The binder covers a largely hydrophobic, mostly helical patch on an HTH luxR-type domain-containing protein from an unclassified Siphonobacter. All structures here are models, and every effect on binding is a prediction drawn from them.

Target sequence: MPGYSSLLPPLTIAILDNRPMFTSGLKQALEREAHSVLEASDWAELEEKRSDTPLDLLLFSAHACSDQQISLPLDSFRLHNKSCKVVMYGYRNPISSLLPFFHGRIQGYLPETFTPTDLEACLRQLQSNQLYINTDLVYDLLLTRLADPTKKTVILSRMENTVADYLLKGMSISKIAELMNRKAPTISTVKKNIFRKTNVDNILDLAKILKPQ

Starting binder: GPAEQAARFRRLLAEFNRRFETMPPEEGRRRLEEMLEAANNAGPSRQENLRLFFEAYLRFEEKLAR

The two are predicted to dock like this:
């Protein structure tokens, strides 16, 4: 028996995308399938509209976002919404930079040109606690990475990502410690871990690793 | 052929999972390379096997990061 779209329970879905014509059409399609949908153009509007309503799914547009504009807010969102699945779409940076997001930030990815059929397949896989990604993309991406044993995906903790962002903004350890309400030696240790994980010894090279071109 | 590669993928995945906690990184990379090729050539099972491979690859990356 196919357990397909007719078997999906109604979900509470948020769409975070600053393109109102796109989000309006996406909302209508999801509501036709009996889902409850709220739209927001930025994180502040999302929190205001959500008002502590539990979300089952976040559809997050990576359109015009740097990797840090994606990872930092998603880390914060995931901390407070641990059961919510996150699907990212429309990522325009090099696709090799997509891998870090699958380590605790997103459970699915849809290319910019996804269809309603793609979205439906994605939702079904997430309901089965499976990750969603295009399989041709998997093959091409990982073939290259496995062939080069020096390539590693950099996986930073939430605290490490926050500290890295401040370091890239040129802040001193003392200022970072003050902003984060932590002791300076703690921040220094986190910085050492960031440098070890990224295999760099200066901020300029760190920027090259965390902001791939 | 494709059915042979699909069966090979599942054997490789089972062994990878059994060895996962104790295998050295270089062994993991060799096993993942074999798994990727088998999954890609698995014919009708290609999509599901590549998805299973992706999940195994992500677990491997997390282990390397520890």
């Amino acid at each position: 028996m196919p357990g397909y779209s007719s078997l999906l329970p109604p979900l509470t879905i948020a769409i975070l995308d600053n393109r109102p014509m796109f989000t309006s059409g996406l909302k209508q399609a999801l509501e036709r399938e009996a889902h409850s949908v709220l739209e927001a153009s930025d994180w502040a509007e999302l929190e205001e509209k959500r008002s502590d309503t539990p979300l089952d799914l976040l559809l997050f547009s990576a359109h015009a976002c740097s990797d840090q504009q994606i990872s930092l807010p998603l880390d914060s969102f995931r901390l407070h919404n641990k059961s919510c699945k996150v699907v990212m779409y429309g990522y325009r940076n090099p696709i090799s930079s997509l891998l870090p997001f699958f380590h605790g930030r997103i459970q699915g990815y849809l290319p910019e040109t996804f269809t309603p059929t793609d979205l439906e397949a994605c939702l079904r896989q997430l309901q089965s606690n499976q990750l969603y990604i295009n399989t041709d993309l998997v093959y091409d991406l990982l073939l290259t990475r496995l062939a080069d044993p020096t390539k590693k995906t950099v996986i930073l903790s939430r605290m490490e990502n926050t500290v890295a962002d401040y370091l890239l903004k040129g802040m001193s350890i003392s200022k970072i410690a003050e902003l984060m309400n932590r002791k300076a030696p703690t921040i220094s240790t986190v910085k050492k871990n960031i440098f070890r994980k990224t295999n760099v010894d200066n901020i300029l090279d760190l920027a090259k690793i965390l902001k791939p071109q | 052929g494709p059915a042979e590669q699909a069966a090979r993928f599942r054997r490789l995945l089972a062994e990878f999972n059994r060895r996962f906690e104790t295998m050295p990184p270089e062994e993991g990379r060799r096993r993942l390379e074999e798994m990727l090729e088998a999954a890609n050539n698995a014919g009708p099972s290609r999509q599901e096997n590549l998805r299973l491979f992706f999940e195994a690859y992500l677990r491997f990356e997390e282990k390397l990061a520890r």

The binder has 66 residues, so every higher number below belongs to the target. Its helix 2 lies against Y139, L143 and L146. Helix 3 runs from T135 and D136, past a hydrophobic cluster around F102, to H103, T153 and I155. Each mutant is compared with its parent, the best design so far.

## Mutant 1

With E55→N/E61→L, predicted binding deteriorates sharply, and no reliable pose emerges. E55 only grazes the target, but E61 hydrogen-bonds to H103 and T153. Leucine cannot make those bonds, which probably contributes.

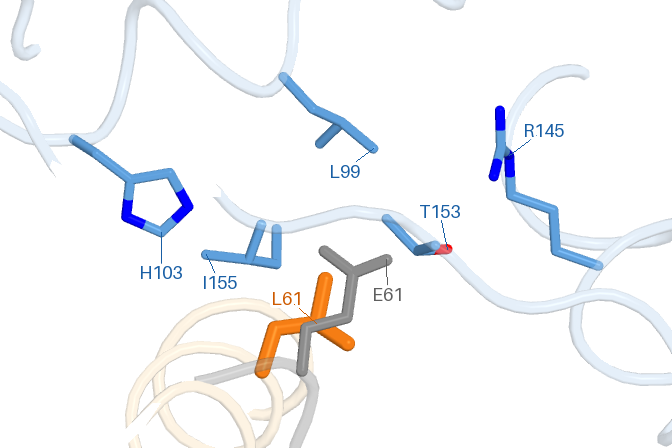
E61→L near H103 and T153, with the old side chain gray, the new one orange and target residues blue. Throughout, dashed lines are the polar contacts of just the one model drawn; the description keeps to bonds found in a majority of the models.

## Mutant 2

In the models, E33→Q/Q47→A binds more favorably and becomes the parent. Q33 still packs against L146 and adds a hydrogen bond to its backbone, which an amide can donate and a carboxylate cannot. A47 gives up most of the contact with T135. Either change could be responsible.

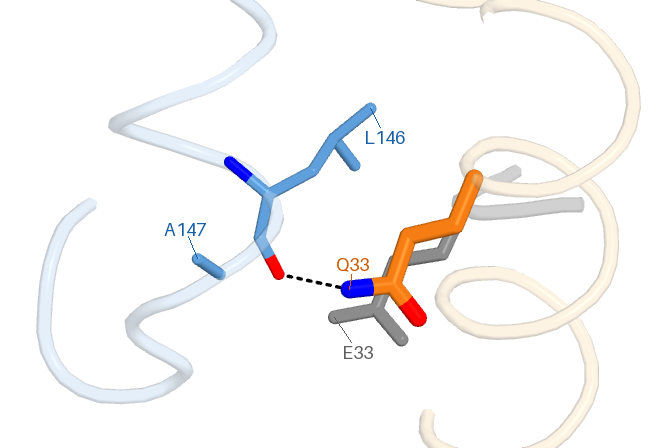
E33→Q beside L146 and A147.

## Mutant 3

Given Y57→R/L58→Y, the binder is expected to bind far less strongly. No convincing complex forms. In the parent, Y57 rests on L142 and L146 and hydrogen-bonds to R145, while L58 meets F102 and H103. Arginine may be repelled by R145, and tyrosine may crowd F102.

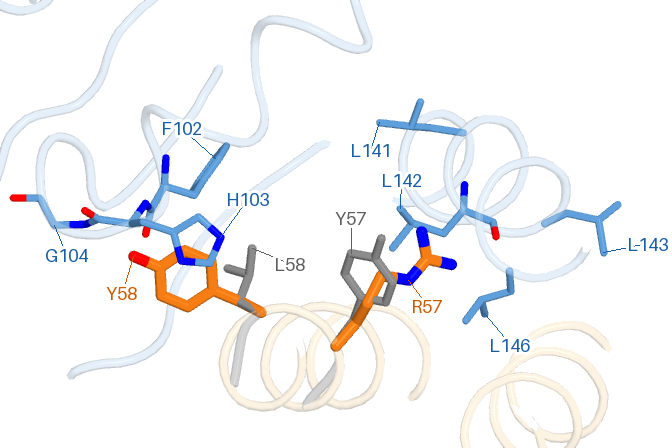
Y57→R/L58→Y laid onto the parent's pose, near F102, H103, L142 and L146.

## Mutant 4

The changes Y57→F/E61→Q/A65→H bring a large predicted decline. F57 keeps its packing but cannot hydrogen-bond to R145. Q61 holds T153 but loses H103 and the parent's salt bridge to R145, and binder E62 also leaves H103. A new bond from H65 to the T153 backbone apparently cannot compensate.

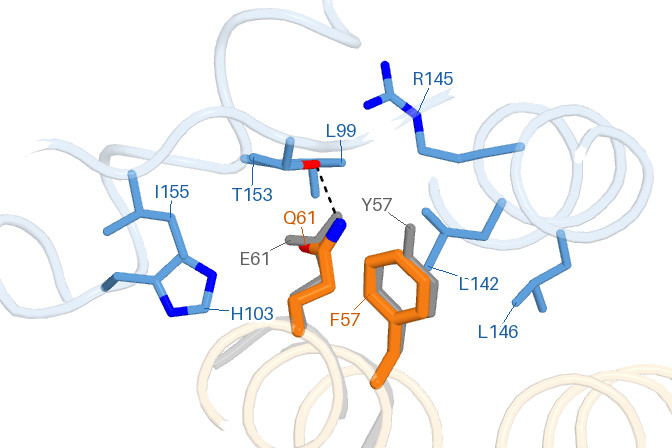
E61→Q and Y57→F around H103, L142, R145 and T153.

## Mutant 5

The computed effect of Y57→V/L58→F/E62→N is much weaker binding, with no dependable pose. Valine is probably too short to span L142 and L146, while the other changes alter side chains that meet H103.

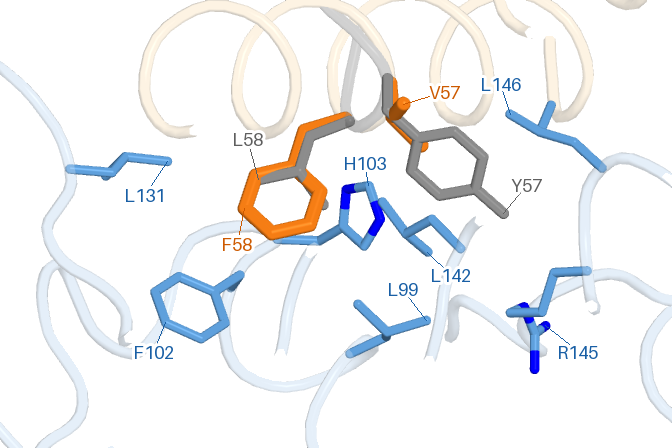
L58→F and Y57→V laid onto the parent's pose, near F102, H103 and L142.

## Mutant 6

Following Y57→L/A65→G, modeled binding is greatly reduced. L57 touches L99 and L142 but misses L146 and R145. G65 lets go of I155, and hydrogen bonds from E61 to T153 and E62 to H103 disappear, suggesting that the end of helix 3 loosens.

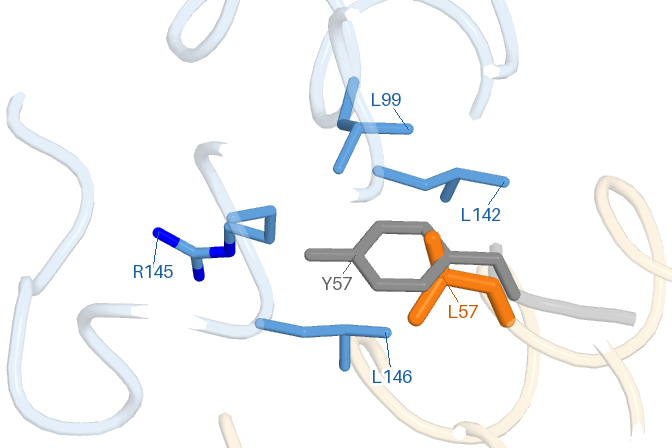
Y57→L among L99, L142, R145 and L146.

## Mutant 7

For L52→N/F54→E, predicted binding falls steeply, leaving no credible pose. L52 is peripheral, whereas F54 sits among L99, F102, I133, V138 and L142. Burying a carboxylate there is the likelier problem.

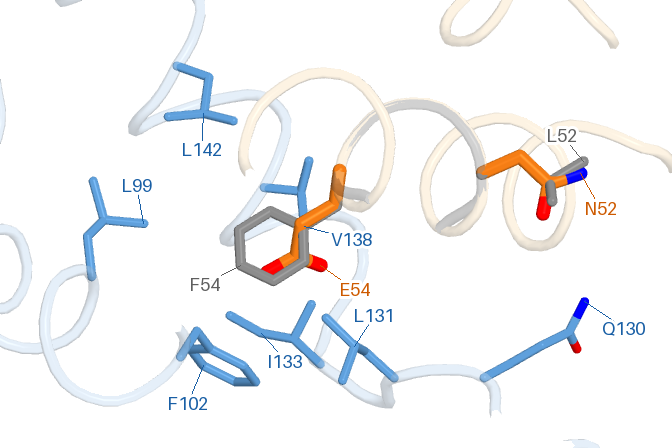
F54→E and L52→N laid onto the parent's pose, near F102, Q130, I133 and V138.

## Mutant 8

Modeled on the target, Q33→E/E61→D binds less favorably than the parent. Restoring E33 removes the backbone bond to L146. D61 still bonds to H103 and T153 but loses the R145 salt bridge, perhaps for lack of reach.

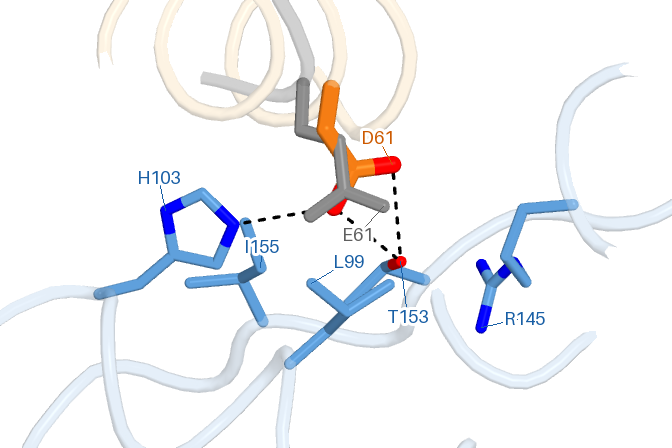
E61→D beside H103, R145 and T153.

## Mutant 9

A binder carrying L36→D/L50→F/R51→L should, by prediction, bind much more weakly. Its placement is uncertain. Aspartate puts charge where L36 packs on Y139 and L143, a plausible penalty, though both other changes disturb packing at T135.

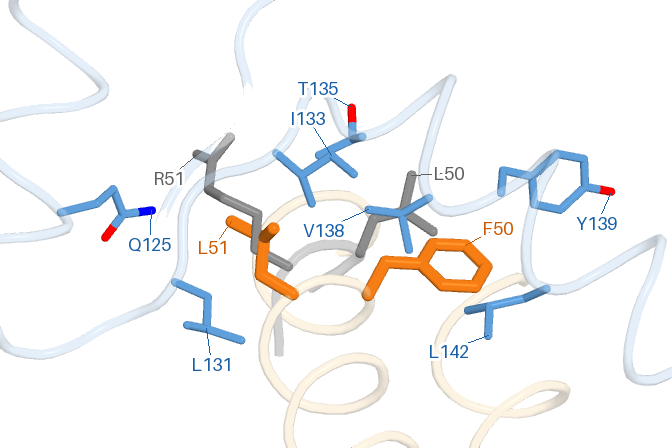
R51→L and L50→F near L131, T135 and Y139.

## Mutant 10

F53→W/Y57→P/E61→D produces a large computed loss, and the complex is poorly defined. Proline likely distorts helix 3 while removing the ring that covers L142 and L146. Tryptophan adds bulk against those same leucines, and D61 again shortens the acid.

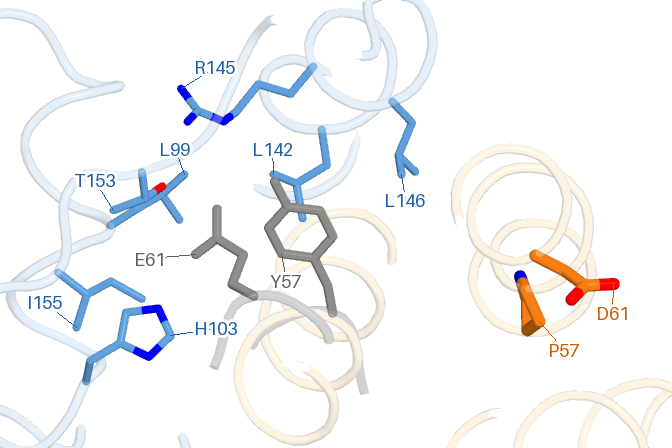
E61→D and Y57→P laid onto the parent's pose, near H103, L142 and R145.

## Mutant 11

The predicted effect of N40→E/R51→W/E61→I is a severe drop, without a trustworthy pose. Isoleucine cannot reproduce the polar bonds of E61, although new charge beside Y139 or a bulky ring near Y132 and T135 could also hurt.

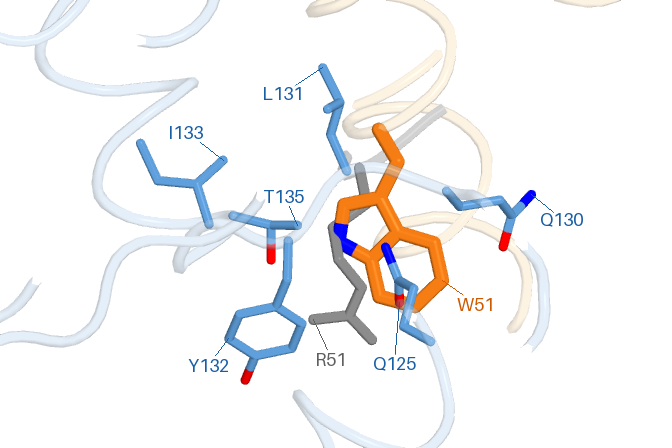
R51→W near Q130, Y132 and T135.

## Mutant 12

After L32→K/L58→M, computed binding is far weaker. M58 keeps F102 and H103 and adds L99, but K32 leaves L146. The binder shifts, separating Q33 from L146 and R46 from D136. Lysine may be a poor cover for that leucine.

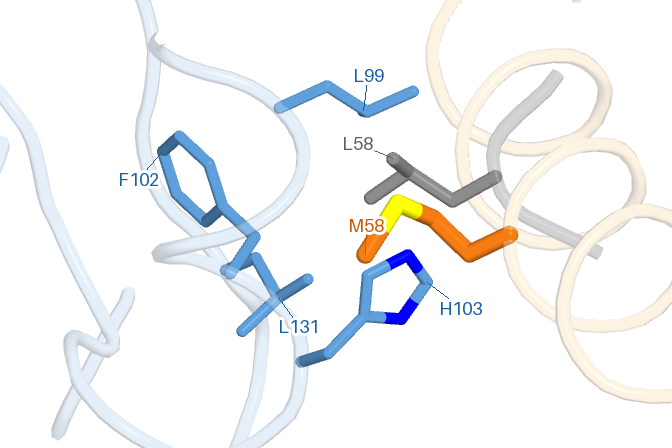
L58→M beside L99, F102 and H103.

## Mutant 13

With F54→M/E61→Q, predicted binding worsens greatly, and no pose is well supported. Flexible methionine may fill the hydrophobic cluster less well than a ring, and glutamine again removes the charge facing R145.

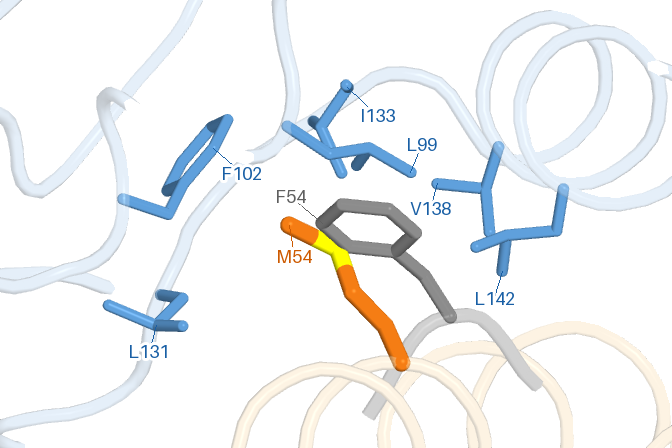
F54→M among L99, F102, I133 and V138.

## Mutant 14

In the models, N40→V/L52→Y/E55→Y binds much less favorably. V40 still meets Y139, and Y52 remains marginal. Y55 packs on L131 but loses the backbone hydrogen bond that E55 makes there in the parent. The contacts hardly explain so large a drop.

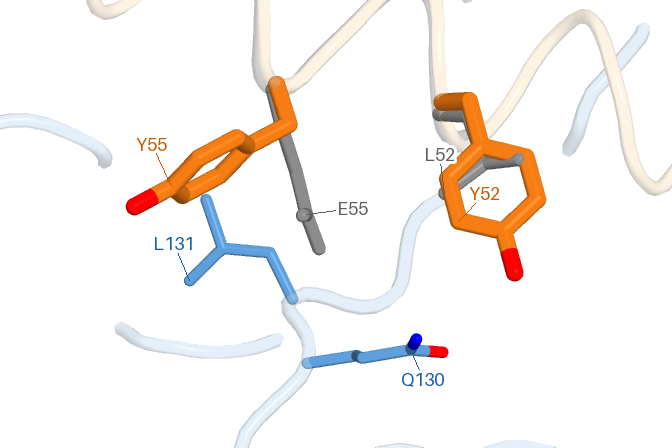
E55→Y and L52→Y beside Q130 and L131.

## Mutant 15

Given L36→R/R51→S, the binder is expected to bind less strongly. R36 preserves packing on Y139 and L143 and bonds to the Y139 backbone, while S51 trades Y132 and T135 for a bond to Q125. Losses elsewhere, including A65 against I155, may outweigh these new bonds.

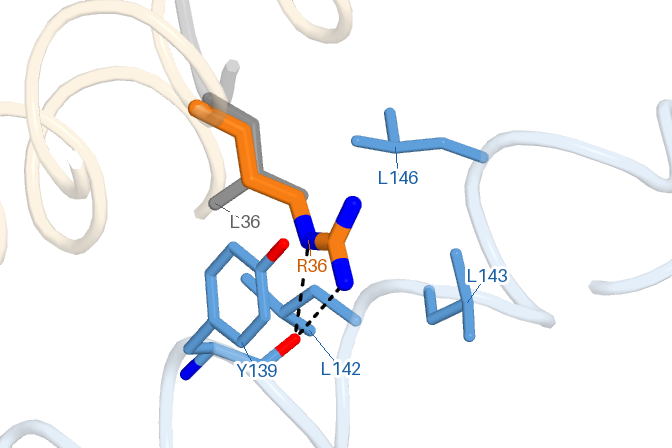
L36→R beside Y139 and L143.

## Mutant 16

The changes Q33→R/R46→V lead to a steep predicted decline. R33 keeps both the packing and the backbone bond at L146. V46 loses the D136 salt bridge and makes no lasting contact, so it is the stronger suspect.

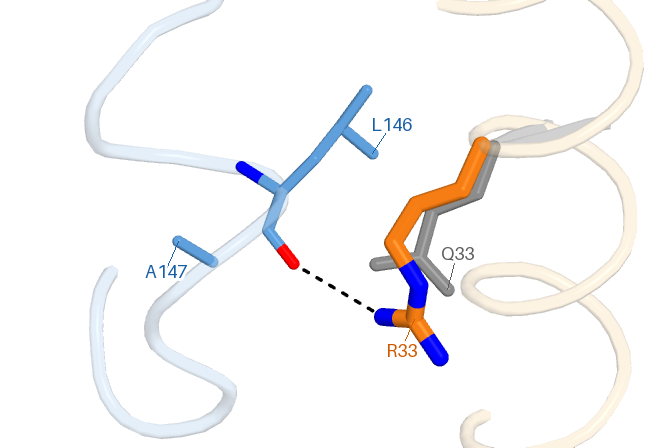
Q33→R beside L146 and A147.

## Mutant 17

The computed effect of R10→Q/L50→M/F53→L is much stronger binding, and this mutant is kept. Position 10, on helix 1, stays clear of the target. The longer M50 extends from T135 to V138 and Y139. The smaller L53 keeps L142 but leaves L146, and binder L36 gains L142. Better packing here plausibly explains the gain, though no change is tested alone. Y57 loses its hydrogen bond to R145, so that bond seems dispensable.

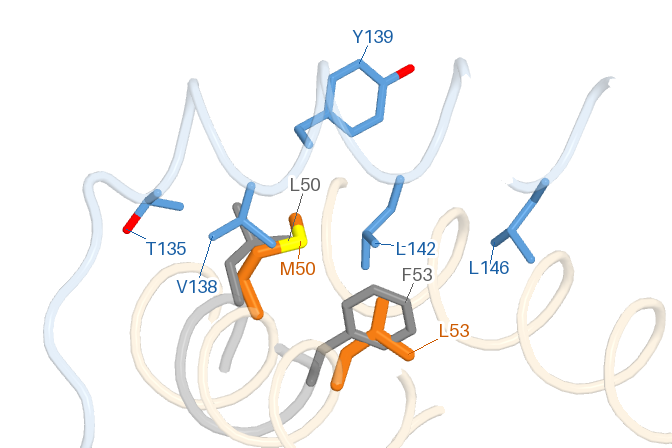
L50→M and F53→L against T135, V138, Y139 and L142.

## The final design

Mutant 17 is the best overall. It carries R10→Q/E33→Q/Q47→A/L50→M/F53→L and is predicted to bind far better than the start, with a confidently modeled interface.

Final binder: GPAEQAARFQRLLAEFNRRFETMPPEEGRRRLQEMLEAANNAGPSRAENMRLLFEAYLRFEEKLAR

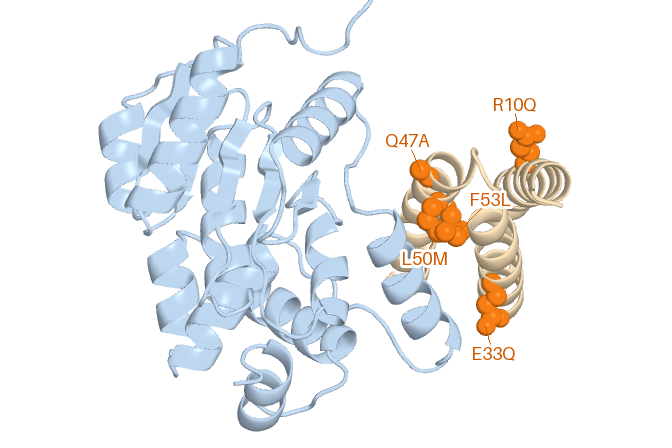
The final complex, with the target pale blue, the binder pale orange and side chains that differ from the start as orange spheres.

## What this target wants

The predictions favor a continuous hydrophobic center: F54 in the cluster around F102, L58 beside it, Y57 over L142 and L146, and L32 and L36 against the helix running from Y139 to L146. Flexible M50 paired with the compact L53 suits the surface around V138 and L142.

Around that center, the models prefer matched polar groups: a hydrogen-bond donor such as Q33 for the L146 backbone, R46 opposite D136, and a full-length acid at 61 to reach H103, R145 and T153. E62 and A65 complete the contact at H103 and I155.

They disfavor charge at the hydrophobic positions, proline within helix 3, and replacing F54, Y57 or E61. Because every mutant combines changes, these preferences for individual positions remain inferences.